# Editing an antibody against the cell division protein BolA

The target is BolA from a Porticoccaceae bacterium: MNQNEINDLLNSNFKNSVIKVTLKDSYCNIFIASDQFKGLSKLKCQQLVYSYISEQIASGSIHAVDLKLMTLQEYRNEDSPK

The starting binder is an antibody Fv: VH: QVQLVQSGAEVKKPGASVKVSCKASGYTFTDHIMHWVRQAPGQGLEWMGRINTGSGTTKYAPRLQDRVTMTRDTSTSTVYMELSSLRSEDTAVYYCASYGVLTDYWGQGTTVTVSS VL: DVVMTQSPLSLPVTLGQPASISCKSSQSLVDGWDRTNLNWFQQRPGQSPRRLIYQIALRFPGVPDRFSGSGSGTDFTLKISRVEAEDVGVYYCLQLLEEADLFGQGTRLEIK

In silico complex, binder last:
């Protein structure tokens, strides 16, 4: 498992979206700005992301995932997302 | 089916060391993070550290980092936890565990008793 | 140092009634990141712990739907909608961090 595999899965499922993935020491950070989050609660946004990478998070090689999820409108309103 | 099988109970004197083994089966050993968690009598769970069984990279709880060493042997699918300079407060059940985002495998526990 | 604080530490509950357990992290969110790595474990008497909830609110496979998790930021809650006799045990929250995994002190649930 490497971050390119996760990045490719997310890009194939989040069209027209800003996606950044890092994987370090079994900790995965995922940033997504996407209109697919519009109208969803924070919990539902998280569940949507996990549904696209469910096989990867079911493996024991990823210890933790931290998420930063927003709509594209929210992204455009920020100076520098992190 | 996944199994984590630990070595048997140990009785040690203060100042000694103990090395507990944890043999994994039923999954690809090098794909997992292995944790060690201990529980003193009547107390809560205490995370001791983890080892990436593929790379051998470790991270230890700050309270224990001067006394704990975790290693693995990929040829036998076994993880080891060694705790040195034992004290009576190290008396506990020691668990190996593989818990990632969606995994939850625990060994049966190894009782280590430190008494003079 | 980051600590996870549970309340209450002892929770006597009448059979069939709801129960609620709080877990608070001393570390707040950074730069809008969600600390989704909050888990709840159950340890029945004489047994190894088992996972109930992962990612704050998602039930682990095989966990009854009377268990639910919620929360965000630093404040998290495990709820049992109707306590059953088999629910006796100690409940731990666990926060997964790069530097350390952090267990709460545990909440002992008893039937009164």
């Amino acid at each position: 498992m490497n971050q390119n595999e996760i990045n490719d899965l997310l890009n194939s499922n989040f069209k027209n979206s800003v996606i950044k993935v890092t994987l370090k020491d079994s900790y995965c950070n995922i940033f997504i700005a996407s209109d697919q989050f519009k109208g969803l609660s924070k919990l539902k946004c998280q569940q949507l992301v996990y549904s696209y990478i469910s096989e990867q998070i079911a493996s024991g090689s990823i210890h933790a995932v931290d998420l930063k999820l927003m709509t594209l409108q929210e992204y455009r309103n920020e100076d520098s997302p992190k | 089916q996944v199994q984590l099988v630990q070595s048997g109970a140990e009785v040690k004197k203060p100042g000694a060391s103990v090395k507990v083994s944890c043999k994994a089966s039923g999954y690809t050993f090098t794909d997992h993070i292995m944790h060690w968690v201990r529980q003193a009598p009547g107390q809560g769970l205490e995370w001791m550290g983890r080892i990436n069984t593929g790379s051998g990279t470790t991270k230890y709880a700050p309270r224990l980092q001067d006394r704990v060493t975790m290693t693995r042997d990929t040829s036998t699918s076994t993880v080891y936890m060694e705790l040195s300079s034992l004290r009576s407060e190290d008396t506990a059940v020691y668990y190996c565990a593989s818990y990632g985002v969606l995994t939850d495998y625990w060994g049966q526990g190894t009782t280590v008793t430190v008494s003079s | 140092d980051v600590v996870m604080t549970q309340s209450p530490l002892s929770l006597p509950v009448t059979l069939g009634q709801p129960a609620s357990i709080s877990c608070k992290s001393s570390q707040s969110l950074v730069d809008g990141w969600d600390r989704t790595n909050l888990n709840w474990f159950q340890q029945r008497p004489g047994q190894s712990p088992r996972r109930l909830i992962y990612q704050i609110a998602l039930r682990f496979p095989g966990v009854p739907d009377r268990f639910s998790g919620s929360g965000s930021g630093t404040d998290f809650t495990l709820k049992i909608s109707r306590v059953e006799a088999e629910d006796v045990g100690v409940y731990y929250c666990l926060q997964l961090l790069e530097e350390a995994d952090l267990f709460g002190q545990g909440t002992r649930l008893e039937i009164k």

The site spans a BolA sheet (including Y27, N29 to F31 and A64 to K68), neighbouring helices (including K42, Y50 and I57) and the loops around D25 and H63. At the start, VL CDR-L1 lies along the sheet, CDR-L2 meets the helix bearing Y50, and VH mainly covers I57 to S61.

Every structure and binding outcome here comes from computation, with no experimental measurement behind it. Binder residues are labelled VH or VL and numbered sequentially along each chain; unlabelled residues belong to BolA. The starting binder is our first lead.

## Design 1

Carrying VH H35Y, R50K and G100S plus VL E98T, this design is predicted to underperform the current lead. The original VH residues only graze BolA, while VL E98 rests against Y27 near the like-charged D25. Removing that charge might seem helpful, but the variant has no reliable pose to show what happens.

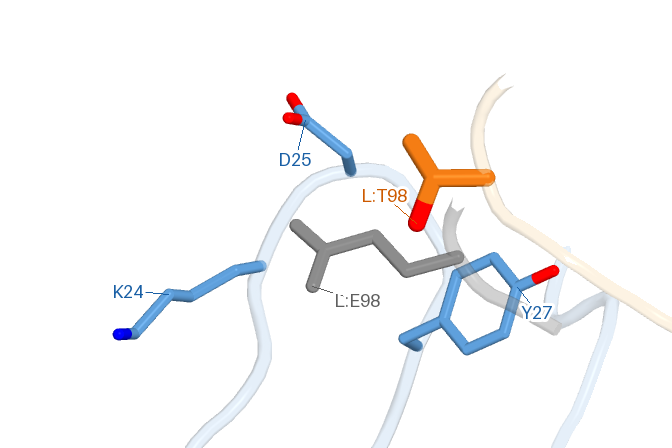
VL E98T near K24, D25 and Y27, with the old side chain gray, the new one orange and target residues blue. Dashes in these pictures mark polar contacts in a single prediction; a bond that most other predictions lack is treated as absent in the text.

## Design 2

Relative to the current lead, VH N52F with VL R35K and L58G is predicted to bind better. In CDR-H2, phenylalanine lays a broad ring against D25 and S26, where asparagine only brushed S26. In CDR-L1, lysine forms a salt bridge with D66, which arginine hardly reached. These gains plausibly outweigh the loss of VL L58's contact with Q47. All three edits carry forward.

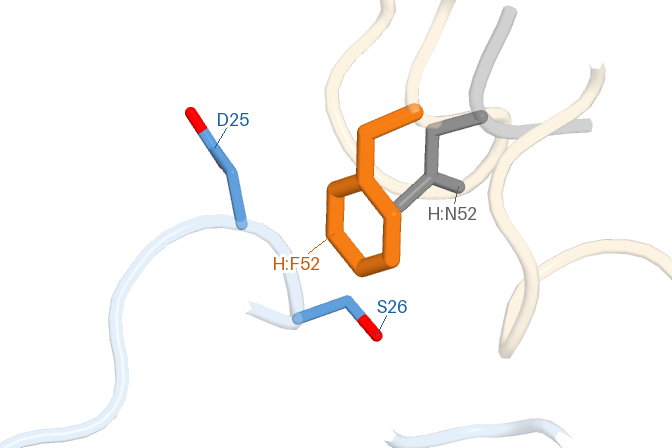
VH N52F beside D25 and S26.

## Design 3

The predicted effect of VL T36I, L96I and D101G on binding is strongly negative. In the lead, VL T36 hydrogen-bonds to Y50 and the V65 backbone, VL L96 sits against H63 and A64, and VL D101 hydrogen-bonds to H63. Isoleucine and glycine cannot supply those side-chain bonds, but without a trustworthy pose the cause stays open.

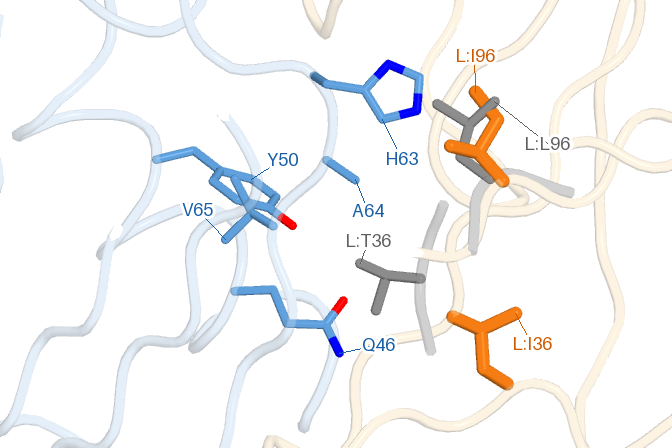
VL L96I and T36I, laid onto the earlier pose, with Q46, Y50, H63, A64 and V65.

## Design 4

The VH H35T variant is predicted to bind more strongly, and it becomes the lead. This CDR-H1 histidine was hydrogen-bonded to H63, which the smaller threonine scarcely touches. Meanwhile, VH R50 gains packing and a hydrogen bond with Y27. The edit stands alone, so it earns the credit, perhaps by giving neighbouring side chains room to settle.

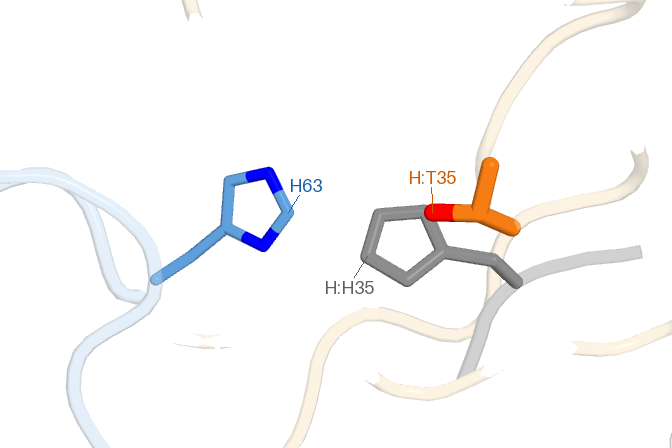
VH H35T next to H63.

## Design 5

With VL T36V and L96I, predicted affinity is higher than the current lead's. Valine gives up threonine's hydrogen bonds to Y50 and V65 but still nestles against Q46 and L67, suggesting that fit matters more here than the hydroxyl. VL I96, in CDR-L3, keeps H63 and loses its packing on A64.

Both edits stay. Since design 3 also contained VL L96I, suspicion there shifts toward VL T36I or D101G.

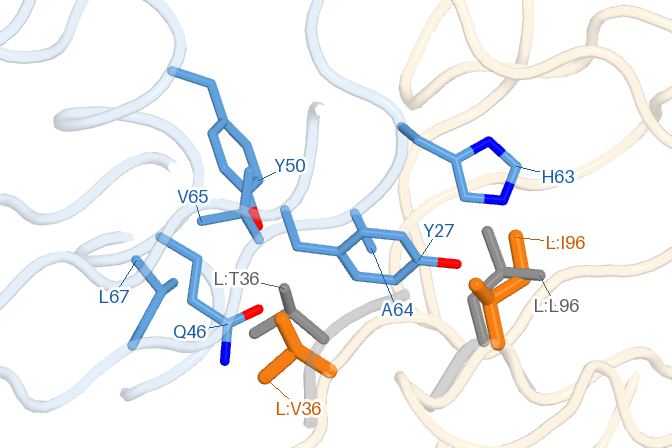
VL T36V and L96I among Y27, Q46, Y50, H63, A64, V65 and L67.

## Design 6

This design, with VH D31G and VL G58L, is predicted to outperform the current lead. VH D31 leaned on S61, whereas the flexible glycine makes a backbone hydrogen bond to S26. Restoring leucine in CDR-L2 covers L43, Q47 and Y50, a helical surface that glycine left bare. Either change could explain the gain, and both are kept.

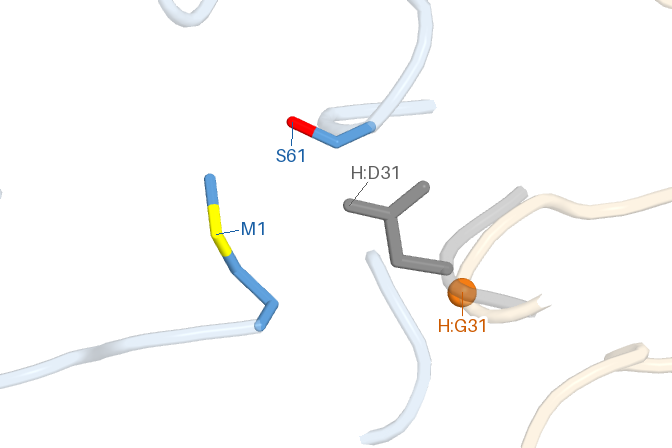
VH D31G with M1 and S61.

## Design 7

Against the current lead, VH S55N and L102I with VL L97P is expected to bind far worse. VH S55 and VL L97 only skim D25 and Y27 respectively, while VH L102 packs against I57 and A58. No dependable pose emerges. Proline may distort CDR-L3, though none of the edits is tested alone.

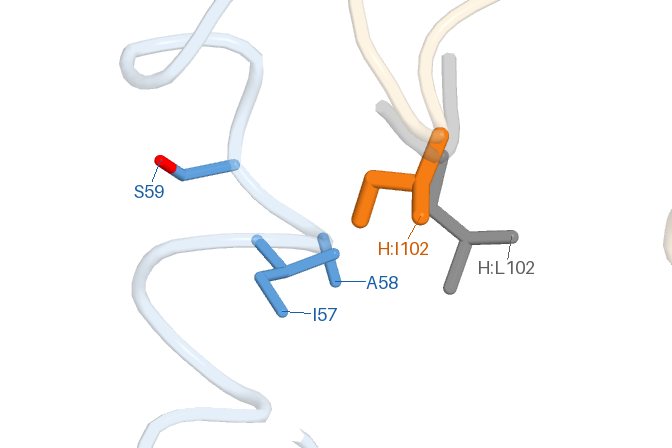
VH L102I, laid onto the earlier pose, near I57, A58 and S59.

## Design 8

Together, VH I33L and F52K have a large negative effect on predicted binding. Leucine keeps the contacts with Y27 and H63 and adds S26, but lysine largely lets go of D25 and S26. The VH G31 bond to S26 and the VH R50 bond to Y27 also disappear. Although D25 is acidic, a positive charge seems a poor substitute for the ring.

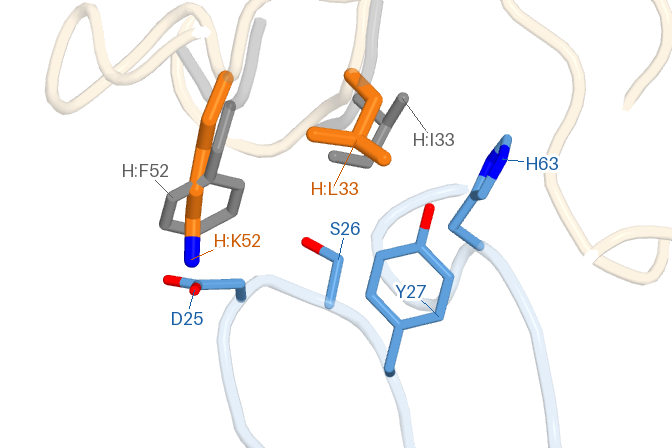
VH I33L and F52K facing D25, S26, Y27 and H63.

## Design 9

The variant with VL N37I and L97Y is predicted to bind much less strongly. The amide of VL N37 hydrogen-bonded to D66 and the V65 backbone; isoleucine can do neither and makes only faint contact. Position 97 of VL stays marginal to Y27, and VH V101 loses its hold on I62. The likeliest problem is a nonpolar group facing a strand that needs polar partners.

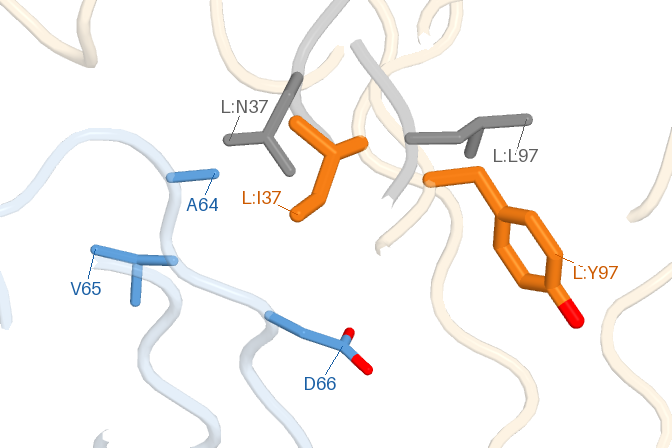
VL N37I and L97Y, with A64, V65 and D66.

## Design 10

Affinity with VL W33L and Q55Y is expected to be far below the current lead's. The CDR-L1 tryptophan spreads across N29 to F31 and D66 to K68, while leucine reaches only K68. VL Y55 still lies against Y50, trading glutamine's hydrogen bond there for one to the V65 backbone. The shrunken footprint on the sheet probably dominates.

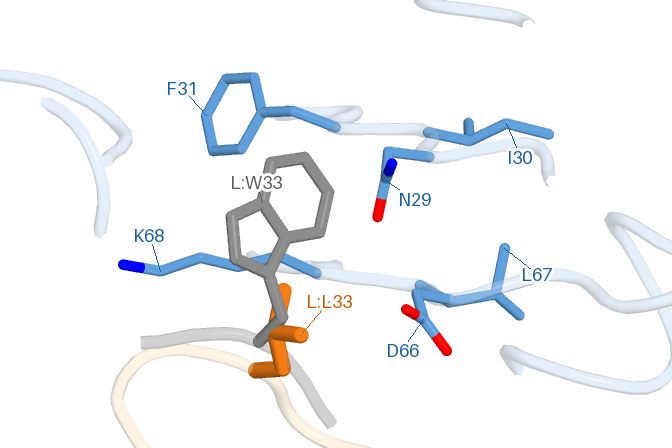
VL W33L against N29 to F31 and D66 to K68.

## Design 11

Bearing VH R50L and L102P plus VL V36I and I96V, this design is predicted to fall far short of the current lead. The antibody docks differently. VH position 50 leaves Y27, VH position 102 leaves I57 and A58, and VL position 36 leaves L67, while VL V96 now meets R76. With the whole pose changed, no single edit can be blamed.

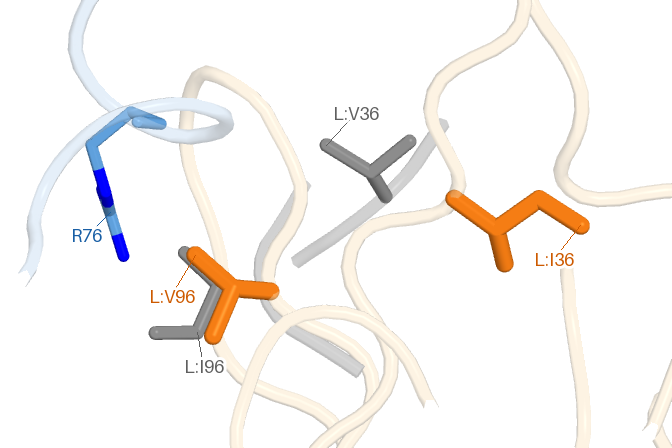
VL I96V and V36I with R76, the old binder laid onto the new pose.

## Design 12

Compared with the current lead, VH F52D with VL K35R is predicted to bind much worse. Aspartate gives up the ring's packing on D25 and S26 and brings a negative charge to an acidic loop. Arginine keeps the D66 salt bridge but loses lysine's close packing. As in design 8, removing the VH ring coincides with losing the VH G31 bond to S26.

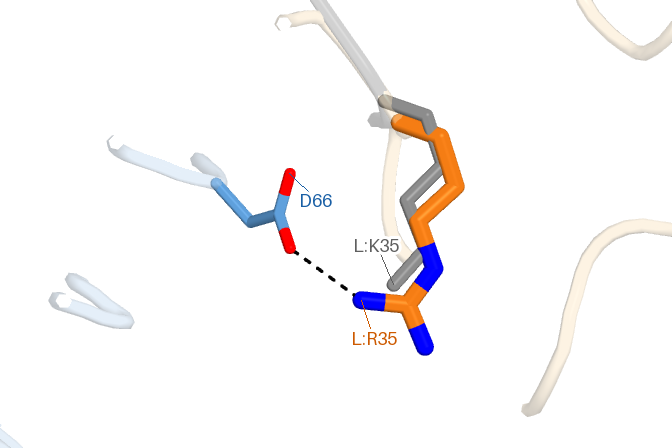
VL K35R beside D66.

## Design 13

The modelled effect of VH I33G and VL W33M on binding is sharply negative. Glycine abandons Y27 and H63. Methionine holds D66 to K68 but misses the adjacent strand, N29 to F31. Both edits strip away nonpolar bulk, and new contacts from VH R50 and V101 apparently cannot compensate.

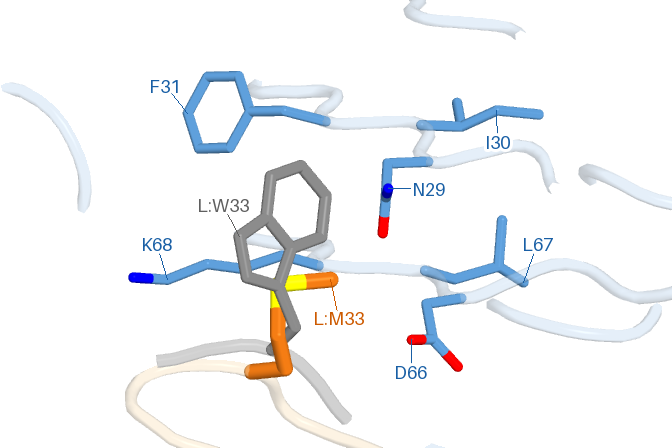
VL W33M over N29 to F31 and D66 to K68.

## Design 14

The variant carrying VH I33V and VL D34N is expected to bind less strongly. Valine retains H63 but no longer reaches Y27, and VH R50 loses Y27 too. VL N34 preserves the backbone hydrogen bond with L67 but, being neutral, forfeits the salt bridge to K42. Either loss could matter.

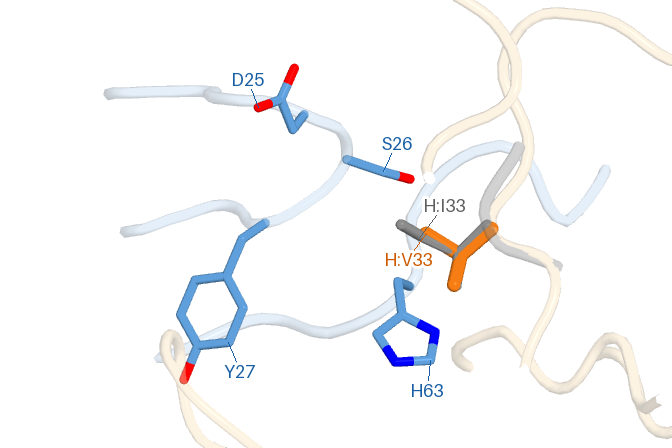
VH I33V near D25, S26, Y27 and H63.

## Design 15

For VH L102I with VL E98S, affinity is predicted to be lower than the current lead's. Isoleucine still sits against I57 and A58, and serine still touches Y27, so the contacts do not explain the drop.

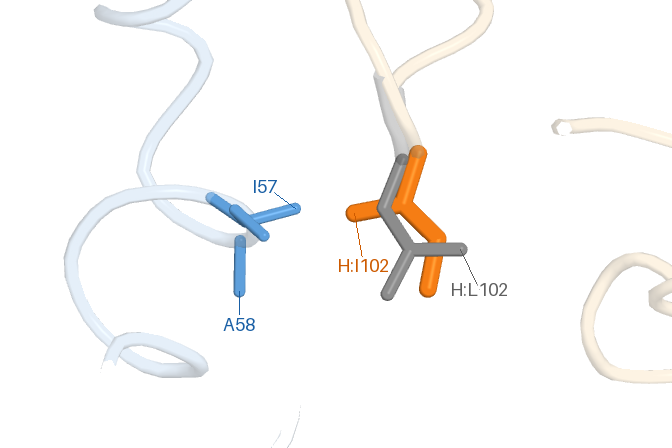
VH L102I against I57 and A58.

## Design 16

Combining VH I33V, F52Y, G100T and V101I, this design is predicted to outperform the current lead. Tyrosine keeps a ring on D25 and reaches H63 with packing and a hydrogen bond. In CDR-H3, threonine presses against G60 and H63 where glycine made little contact. VH I101 adds V65 to the nonpolar patch of I57, I62 and A64, and its backbone bond moves from I62 to H63.

A snugger enclosure of H63 may explain the gain, and all four edits carry forward. VH V33 again keeps H63 and loses Y27, hinting that VL D34N was the costlier edit in design 14.

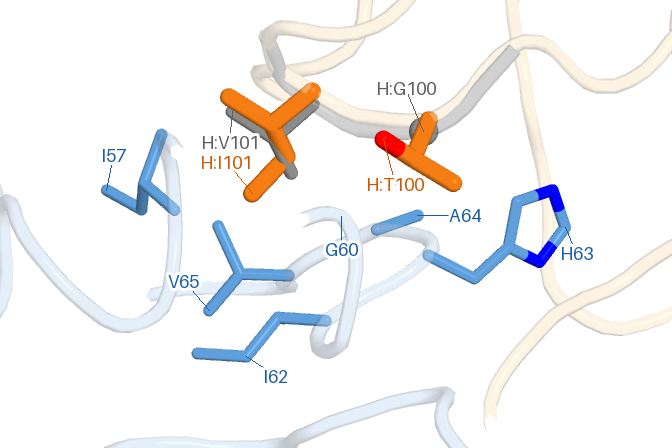
VH V101I and G100T with I57, G60 and I62 to V65.

## Design 17

Relative to the current lead, VH R50N, S55H and I101M with VL E98Q is predicted to bind far worse. In the lead, VH R50 contacts H63, VH S55 hydrogen-bonds to D25, VH I101 fills the nonpolar patch, and VL E98 lies against Y27. The variant yields no credible pose, so which change matters is unclear.

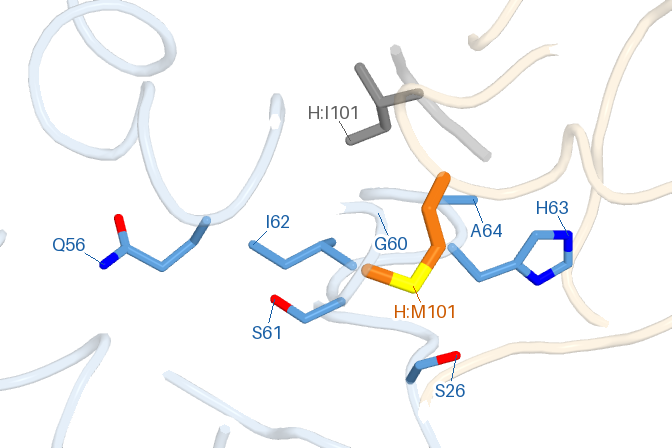
VH I101M, laid onto the earlier pose, near S26, Q56 and G60 to A64.

## Design 18

The predicted effect of VH T57S with VL W33F and I96L on binding is heavily negative. Phenylalanine covers most of tryptophan's footprint but misses F31. VL L96 regains packing on H63 and A64, yet VH Y52 loses its grip on H63. VH position 57 barely reaches D25 either way. The smaller ring or the disturbance around H63 could be responsible.

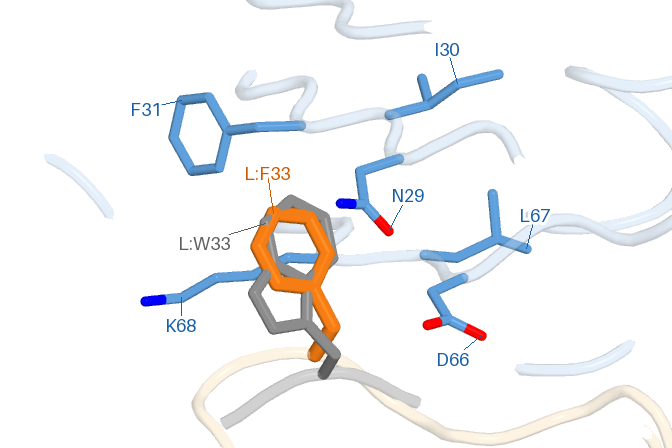
VL W33F across N29 to F31 and D66 to K68.

## What BolA wants from a binder

Design 16 is the overall best and is predicted to bind far better than the start. It carries VH D31G, I33V, H35T, N52Y, G100T and V101I, with VL R35K, T36V and L96I.

Its sequence is: VH: QVQLVQSGAEVKKPGASVKVSCKASGYTFTGHVMTWVRQAPGQGLEWMGRIYTGSGTTKYAPRLQDRVTMTRDTSTSTVYMELSSLRSEDTAVYYCASYTILTDYWGQGTTVTVSS VL: DVVMTQSPLSLPVTLGQPASISCKSSQSLVDGWDKVNLNWFQQRPGQSPRRLIYQIALRFPGVPDRFSGSGSGTDFTLKISRVEAEDVGVYYCLQILEEADLFGQGTRLEIK

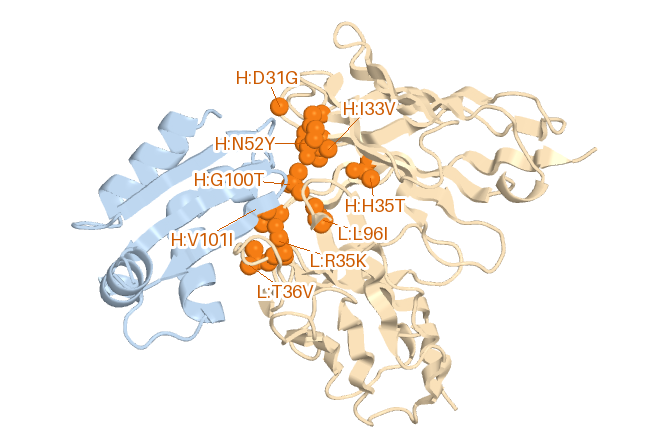
The final complex, with BolA pale blue, the binder pale orange and side chains that differ from the start as orange spheres.

Most edits come in groups, so preferences at single positions remain inferences. Along the sheet, the predictions favor tryptophan at VL 33 to span the strands, aspartate at VL 34 for K42, and lysine at VL 35 for D66. They also favor a compact valine at VL 36 and asparagine at VL 37 to bond with the V65 backbone. On the helix, VL Q55 and L58 hold Y50.

Around D25 and H63, the predictions favor an aromatic ring at VH 52, a branched nonpolar residue at VH 33, and threonine at VH 35 and 100. VH I101 and L102 supply nonpolar packing around I57.

The predictions argue against shrinking VL W33, putting a charge at VH 52, or removing the charge of VL D34 or the amide of VL N37. Isoleucine at VL 36 and proline in either CDR3 appear only in designs predicted to bind far worse, so they too are best avoided.